The starting design was a nanobody (VHH) of 126 residues, modelled against a bacterial HTH arsR-type domain-containing protein.

Target sequence: MTMVAGPPWDGLDKIIHVRARLGIVASLAARGAMSFGDLKETLEMSDGNLSVHVRTLEEAGYLEVTKEFVRRRPRTTMRLTTRGEQAFRDYVDCLESIVSPNNKR

Starting nanobody: QVQLQESGGGLVQAGGSLRLSCAASGNIDDDDILGWYRQAPGKERELVASITAGGITIYADSVKGRFTISRDNAKNTVYLQMNSLKPEDTAVYYCAAIRLRPPGSKGFFSGRYQYWGQGTQVTVSS

All structures and binding changes here are computed predictions, not measurements. Numbering is sequential along each chain, without an antibody scheme.

The nanobody covered a largely hydrophobic helical patch formed by target L95, I98 and V99. Binder I33, T52, I56 and I58 gathered around target L95, while binder Y37, L47, S50, I58 and I98 surrounded target V99. In CDR1, D31 hydrogen-bonded through its backbone to target H17. In CDR3, F109 lay against the target loop carrying W9, L12, K14 and H17, and L100 and R112 each reached target W9 and I98.

Each variant was built on and compared with the best design so far, called the reference.

## Variant 1: I58L

With I58L in CDR2, predicted affinity fell far below that of the starting design. Isoleucine had rested on target L95, E96 and V99, whereas the leucine variant could not be placed reliably. The two side chains are the same size, so the position of the branch probably mattered against this helix.

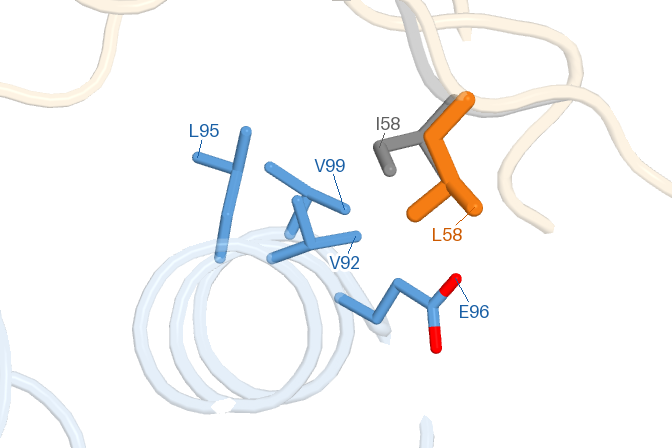
I58L laid onto the earlier pose, with the old side chain gray, the new one orange and target V92, L95, E96 and V99 blue. In every panel, a dashed line is a polar contact in that particular model; only those that persist from model to model count as bonds in the text.

## Variant 2: T52Y

The CDR2 swap T52Y seemed to hurt predicted binding. Threonine had sat against target L95, and no dependable pose emerged with tyrosine. The ring may have been too bulky for that space.

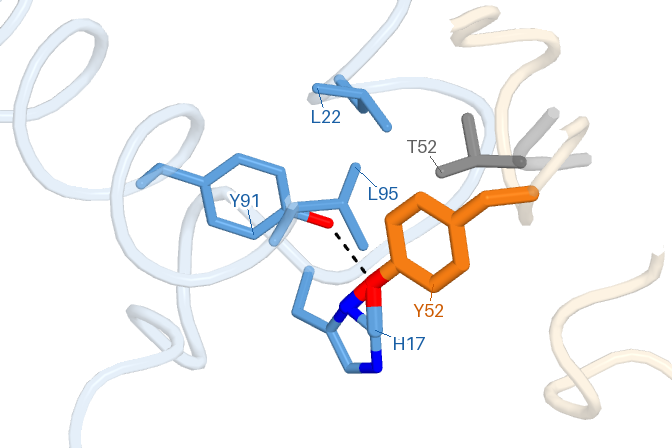
T52Y with target H17, L22, Y91 and L95.

## Variant 3: F109Y

According to the structural model, F109Y in CDR3 increased binding. Like phenylalanine, tyrosine lay against target L12, K14 and H17, but it engaged W9 less and added a backbone-to-backbone hydrogen bond with L12. That bond did not involve the new hydroxyl, which suggests that the swap helped by seating the loop better. This variant became the reference.

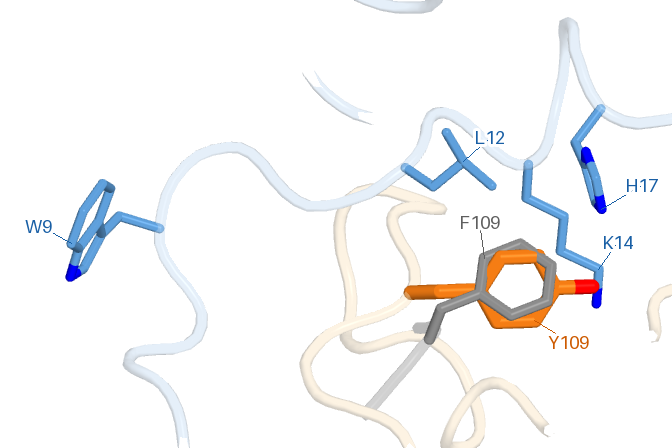
F109Y with target W9, L12, K14 and H17.

## Variant 4: A53S, G107E, F108Y, R112V

Predicted affinity diminished when A53S in CDR2 was combined with G107E, F108Y and R112V in CDR3. Binder A53, G107 and R112 had made hydrogen bonds to target R19, K14 and I98 respectively, and binder F108 had leaned on target G11 and D13. Their replacements made glancing contacts at most. The losses were too widespread to assign to one swap, and the set was dropped.

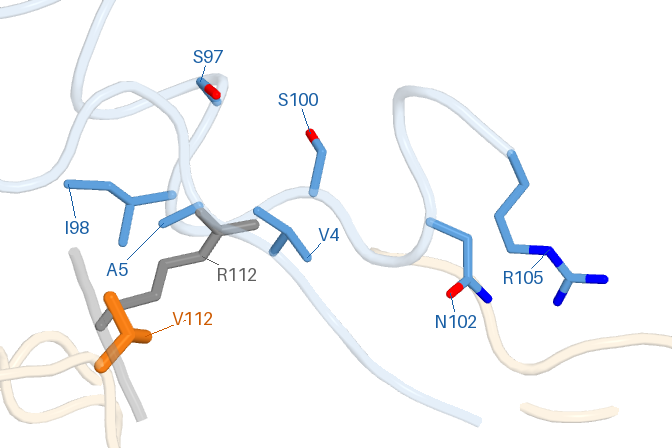
R112V with target residues including V4, A5 and I98.

## Variant 5: G54A, I58V

Together, the CDR2 swaps G54A and I58V appeared to help modelled binding. Glycine had only grazed target R19 and L22, while alanine settled onto L22, as did binder T52, which left target H17. Valine kept the contacts with target L95, E96 and V99. Like isoleucine, and unlike leucine, it branches at the beta carbon, which may explain its fit. Either swap could have supplied the gain, and both were carried forward.

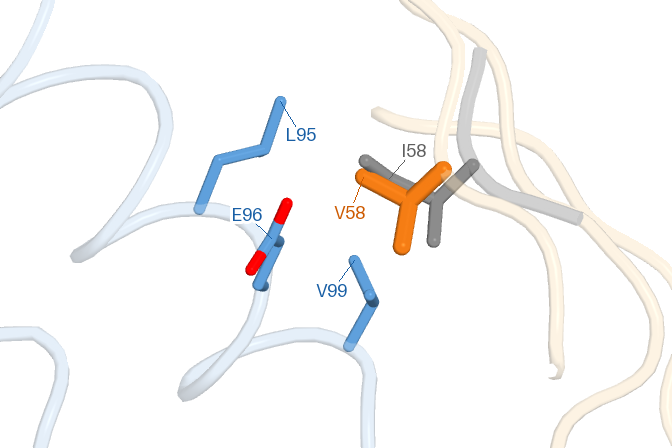
I58V with target L95, E96 and V99.

## Variant 6: D30H, G104K, Y109E

In the model, D30H in CDR1 with G104K and Y109E in CDR3 greatly decreased binding. The pose shifted, and glutamate kept none of the tyrosine's contacts with target L12, K14 and H17. Histidine only brushed target R19, where aspartate had offered a complementary charge. Binder position 104 had no stable contact before or after. Losing the aromatic ring was a plausible cause, though it was not tested alone.

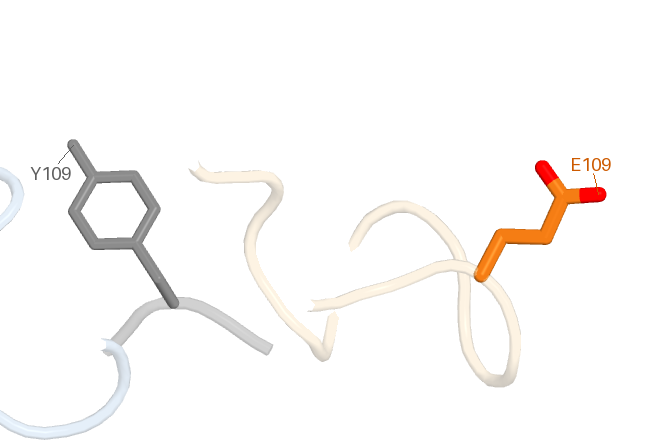
Y109E with the old binder laid onto the new pose and no target residue near enough to draw.

## Variant 7: T52F, V58W, I98W, P103E

Predicted affinity dropped sharply with T52F and V58W in CDR2 plus I98W and P103E in CDR3. Binder T52, V58 and I98 had between them covered target L22, L95, E96 and V99, and binder P103 had touched target K14. The variant had no trustworthy pose. Large rings in place of compact side chains probably overcrowded the helical patch.

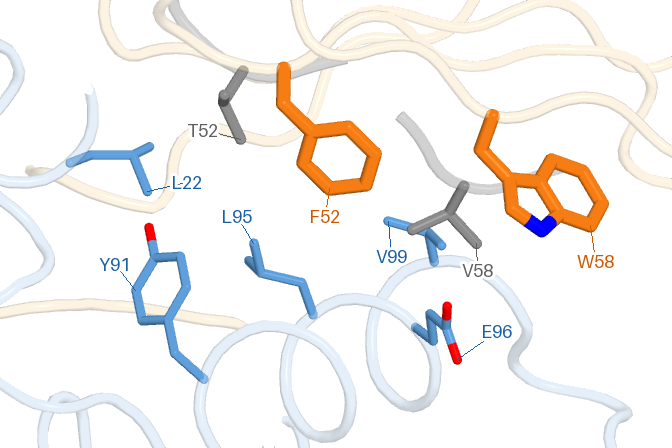
T52F and V58W with target L22, Y91, L95, E96 and V99.

## Variant 8: F108L, Y109E

The CDR3 pair F108L and Y109E seemed to weaken computed binding. Binder position 108 had no lasting contact in either the reference or the variant. Glutamate again gave up target L12, K14 and H17, and binder P103 also came away from K14. This pointed toward Y109E as the cost: a negative charge apparently could not stand in for the ring's packing, even where the target offered a lysine.

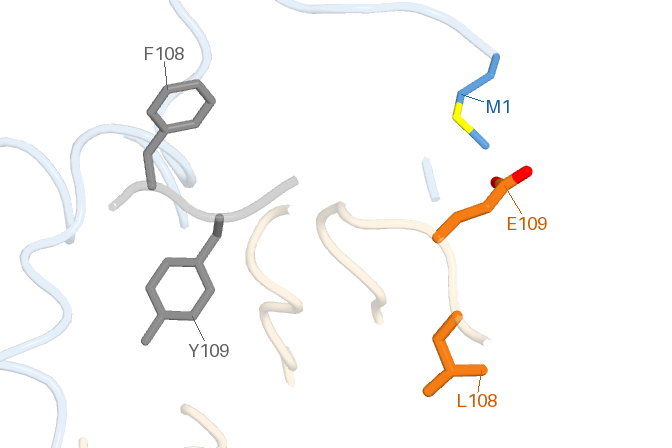
Y109E and F108L with target M1, the old binder laid onto the new pose.

## Variant 9: A53S

According to the model, A53S in CDR2 left binding essentially unaffected. Alanine and serine both rested against target R19, and the hydroxyl brought no evident new interaction. The reference stayed as it was.

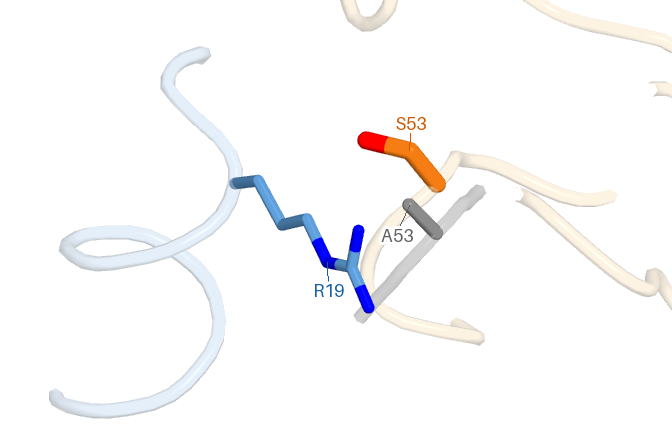
A53S with target R19.

## Variant 10: T52I, A53S, V58I, R112K

Expected affinity was much lower with T52I, A53S and V58I in CDR2 and R112K in CDR3. Binder position 52 traded target L95 for Y91, and position 58 lost target V99. Serine stayed on target R19, and lysine preserved the hydrogen bond to the backbone of target I98. Elsewhere, binder I33 and N73 lost target H17 and R19 respectively. Since S53 and I58 had been tolerated before, T52I was a reasonable but unproven suspect.

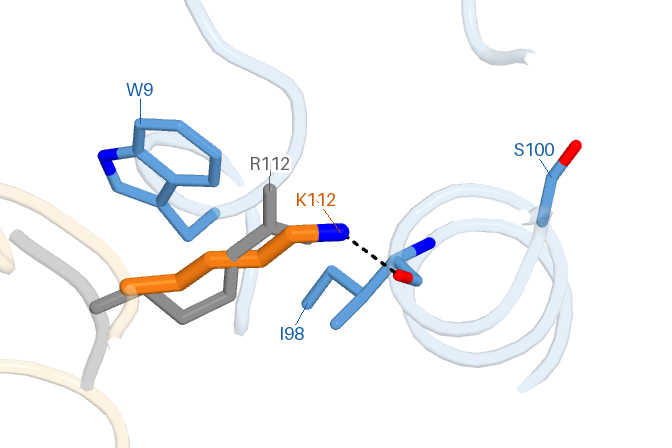
R112K with target W9, I98 and S100.

## Variant 11: P103D, F108Y, R112V

The CDR3 swaps P103D, F108Y and R112V seemed to help predicted binding. Valine lay against target W9, a suitable nonpolar partner, but gave up arginine's hydrogen bond to target I98. Aspartate lost proline's contact with target K14, and the new tyrosine only skimmed target D10 and K14. These contacts do not readily explain the gain.

All three swaps entered the reference. F108Y and R112V had also been part of the unsuccessful variant 4, a reminder that a set's outcome is not a verdict on each member.

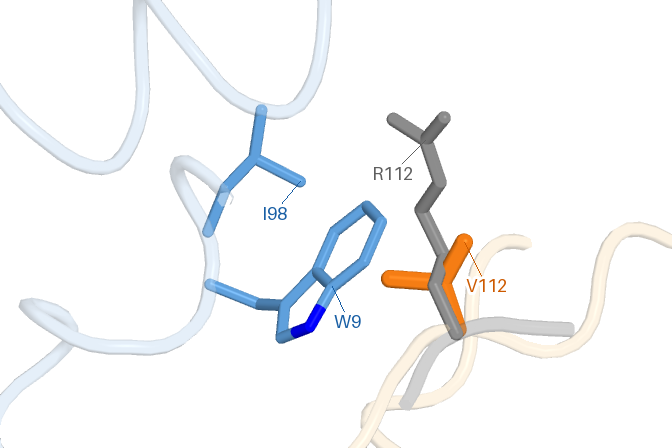
R112V with target W9 and I98.

## Variant 12: A53S, I56L, G107D, Q114D

The model indicated increased binding for A53S and I56L in CDR2 with G107D and Q114D in CDR3. Leucine extended position 56 from target L22 onto Y91 and L95. Binder D107 formed a backbone-to-backbone hydrogen bond with target K14, which glycine had scarcely reached in the reference, and binder S105 also bonded to K14. Where glutamine had made no stable contact, binder D114 formed a salt bridge with target K104. Serine remained on target R19.

A53S had been neutral alone, so the added packing, hydrogen bonds and charge pairing were the likelier contributors. All four swaps were kept.

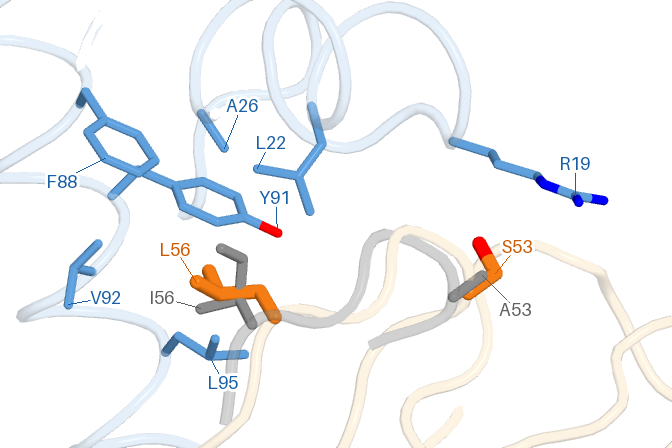
I56L and A53S with target residues including R19, L22, Y91 and L95.

## Variant 13: Y108D

Predicted affinity declined with Y108D in CDR3. In the new reference, tyrosine had lain along target G11, L12 and D13. Aspartate made a backbone hydrogen bond to target K14 but sat close to the similarly charged target D10, and binder D107 lost its own bond to K14. Repulsion and lost packing probably both contributed.

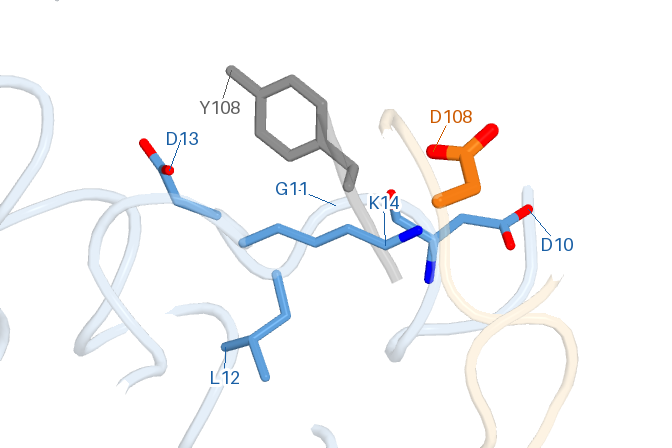
Y108D with target D10, G11, L12, D13 and K14.

## Variant 14: D30Y, L56Y, D114Y

D30Y, L56Y and D114Y, one in each CDR, appeared to hurt modelled binding badly. The pose moved, and binder position 30 lost target R19. Binder Y56 left target L22 and Y91 for F88 and V92 while keeping L95. Binder Y114 reached target V4 and I98, but the salt bridge to target K104 was gone. The new contacts apparently did not repay the removal of acidic side chains from basic partners.

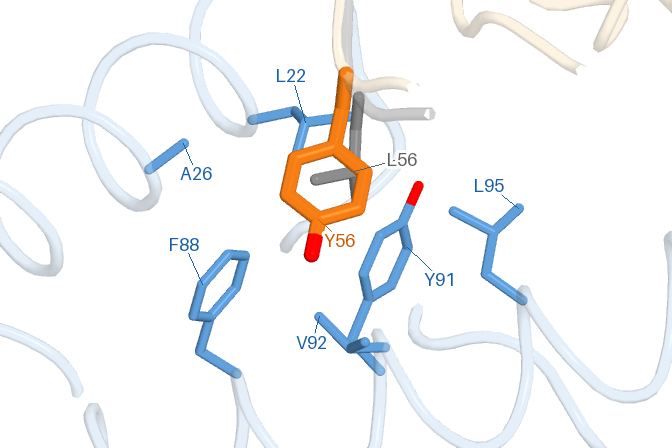
L56Y with target L22, A26, F88, Y91, V92 and L95.

## Variant 15: T52W, Y109L, G111I

According to the model, T52W in CDR2 with Y109L and G111I in CDR3 strongly decreased binding. Threonine had fitted against target L22 and L95, tyrosine had held target L12, K14 and H17, and glycine had lightly touched target W9. No reliable pose remained to inspect. The result was consistent with earlier losses on enlarging binder position 52 or removing the ring at 109, without separating the causes.

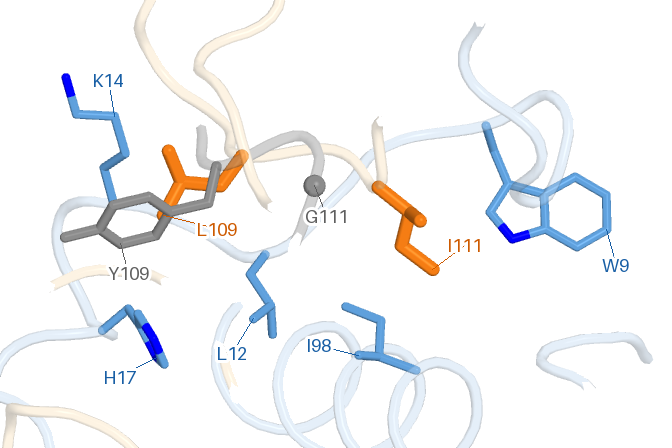
Y109L and G111I with target W9, L12, K14, H17 and I98.

## Variant 16: A54T, V58N, Y108L

Computed affinity fell steeply with A54T and V58N in CDR2 and Y108L in CDR3. Alanine had touched target R19 and L22, valine target L95, E96 and V99, and tyrosine target G11 to D13. The variant's placement was uncertain. A polar asparagine facing the hydrophobic helix was one likely cost, though the other swaps may have added to it.

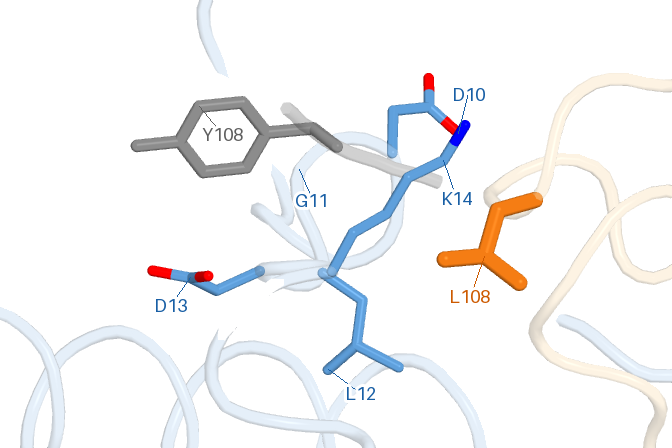
Y108L laid onto the earlier pose, with target D10 through K14.

## Variant 17: D31E, S50K, G104K, D107N

D31E in CDR1, S50K in CDR2, and G104K and D107N in CDR3 seemed very harmful to predicted binding. Binder E31 and N107 preserved the backbone hydrogen bonds to target H17 and K14, and binder position 104 still had no steady partner. Lysine at binder position 50 bonded to the backbone of target L95 and I98 but lost serine's contact with target V99, as did binder L47 and V58. A long charged side chain may have pried this cluster apart.

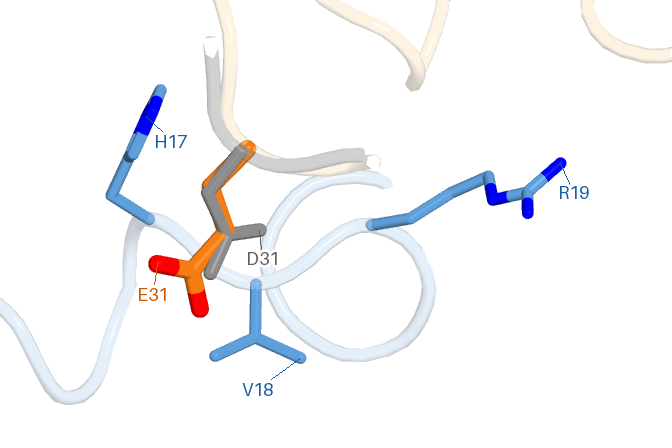
D31E with target H17, V18 and R19.

## The resulting design

Variant 12 was the best overall, with predicted binding far better than at the start and a confidently modelled interface. It carried A53S, G54A, I56L, I58V, P103D, G107D, F108Y, F109Y, R112V and Q114D.

Final nanobody: QVQLQESGGGLVQAGGSLRLSCAASGNIDDDDILGWYRQAPGKERELVASITSAGLTVYADSVKGRFTISRDNAKNTVYLQMNSLKPEDTAVYYCAAIRLRPDGSKDYYSGVYDYWGQGTQVTVSS

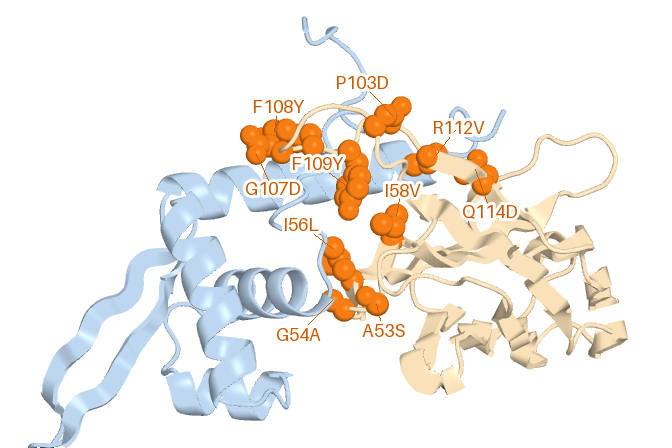
The final complex, with the target pale blue, the binder pale orange and side chains that differ from the start as orange spheres.

## What the target wants

The predictions favored compact side chains over target L22, L95 and V99: serine at binder position 50, threonine at 52, alanine at 54, leucine at 56 and beta-branched valine or isoleucine at 58, supported by framework Y37 and L47. Binder position 53 accepted alanine or serine.

Along the target loop from G11 to H17, they favored tyrosines at binder 108 and 109, together with backbone hydrogen bonds from binder 31, 105, 107 and 109. Aspartates at binder 30 and 114 suited target R19 and K104, though these positions changed only alongside others.

Single swaps argued against tyrosine at binder 52, leucine at 58 and aspartate at 108. With less certainty, the combined variants also disfavored larger residues generally at 52, lysine at 50, tyrosine at 56, bulky or polar residues at 58, and loss of the aromatic ring at 109.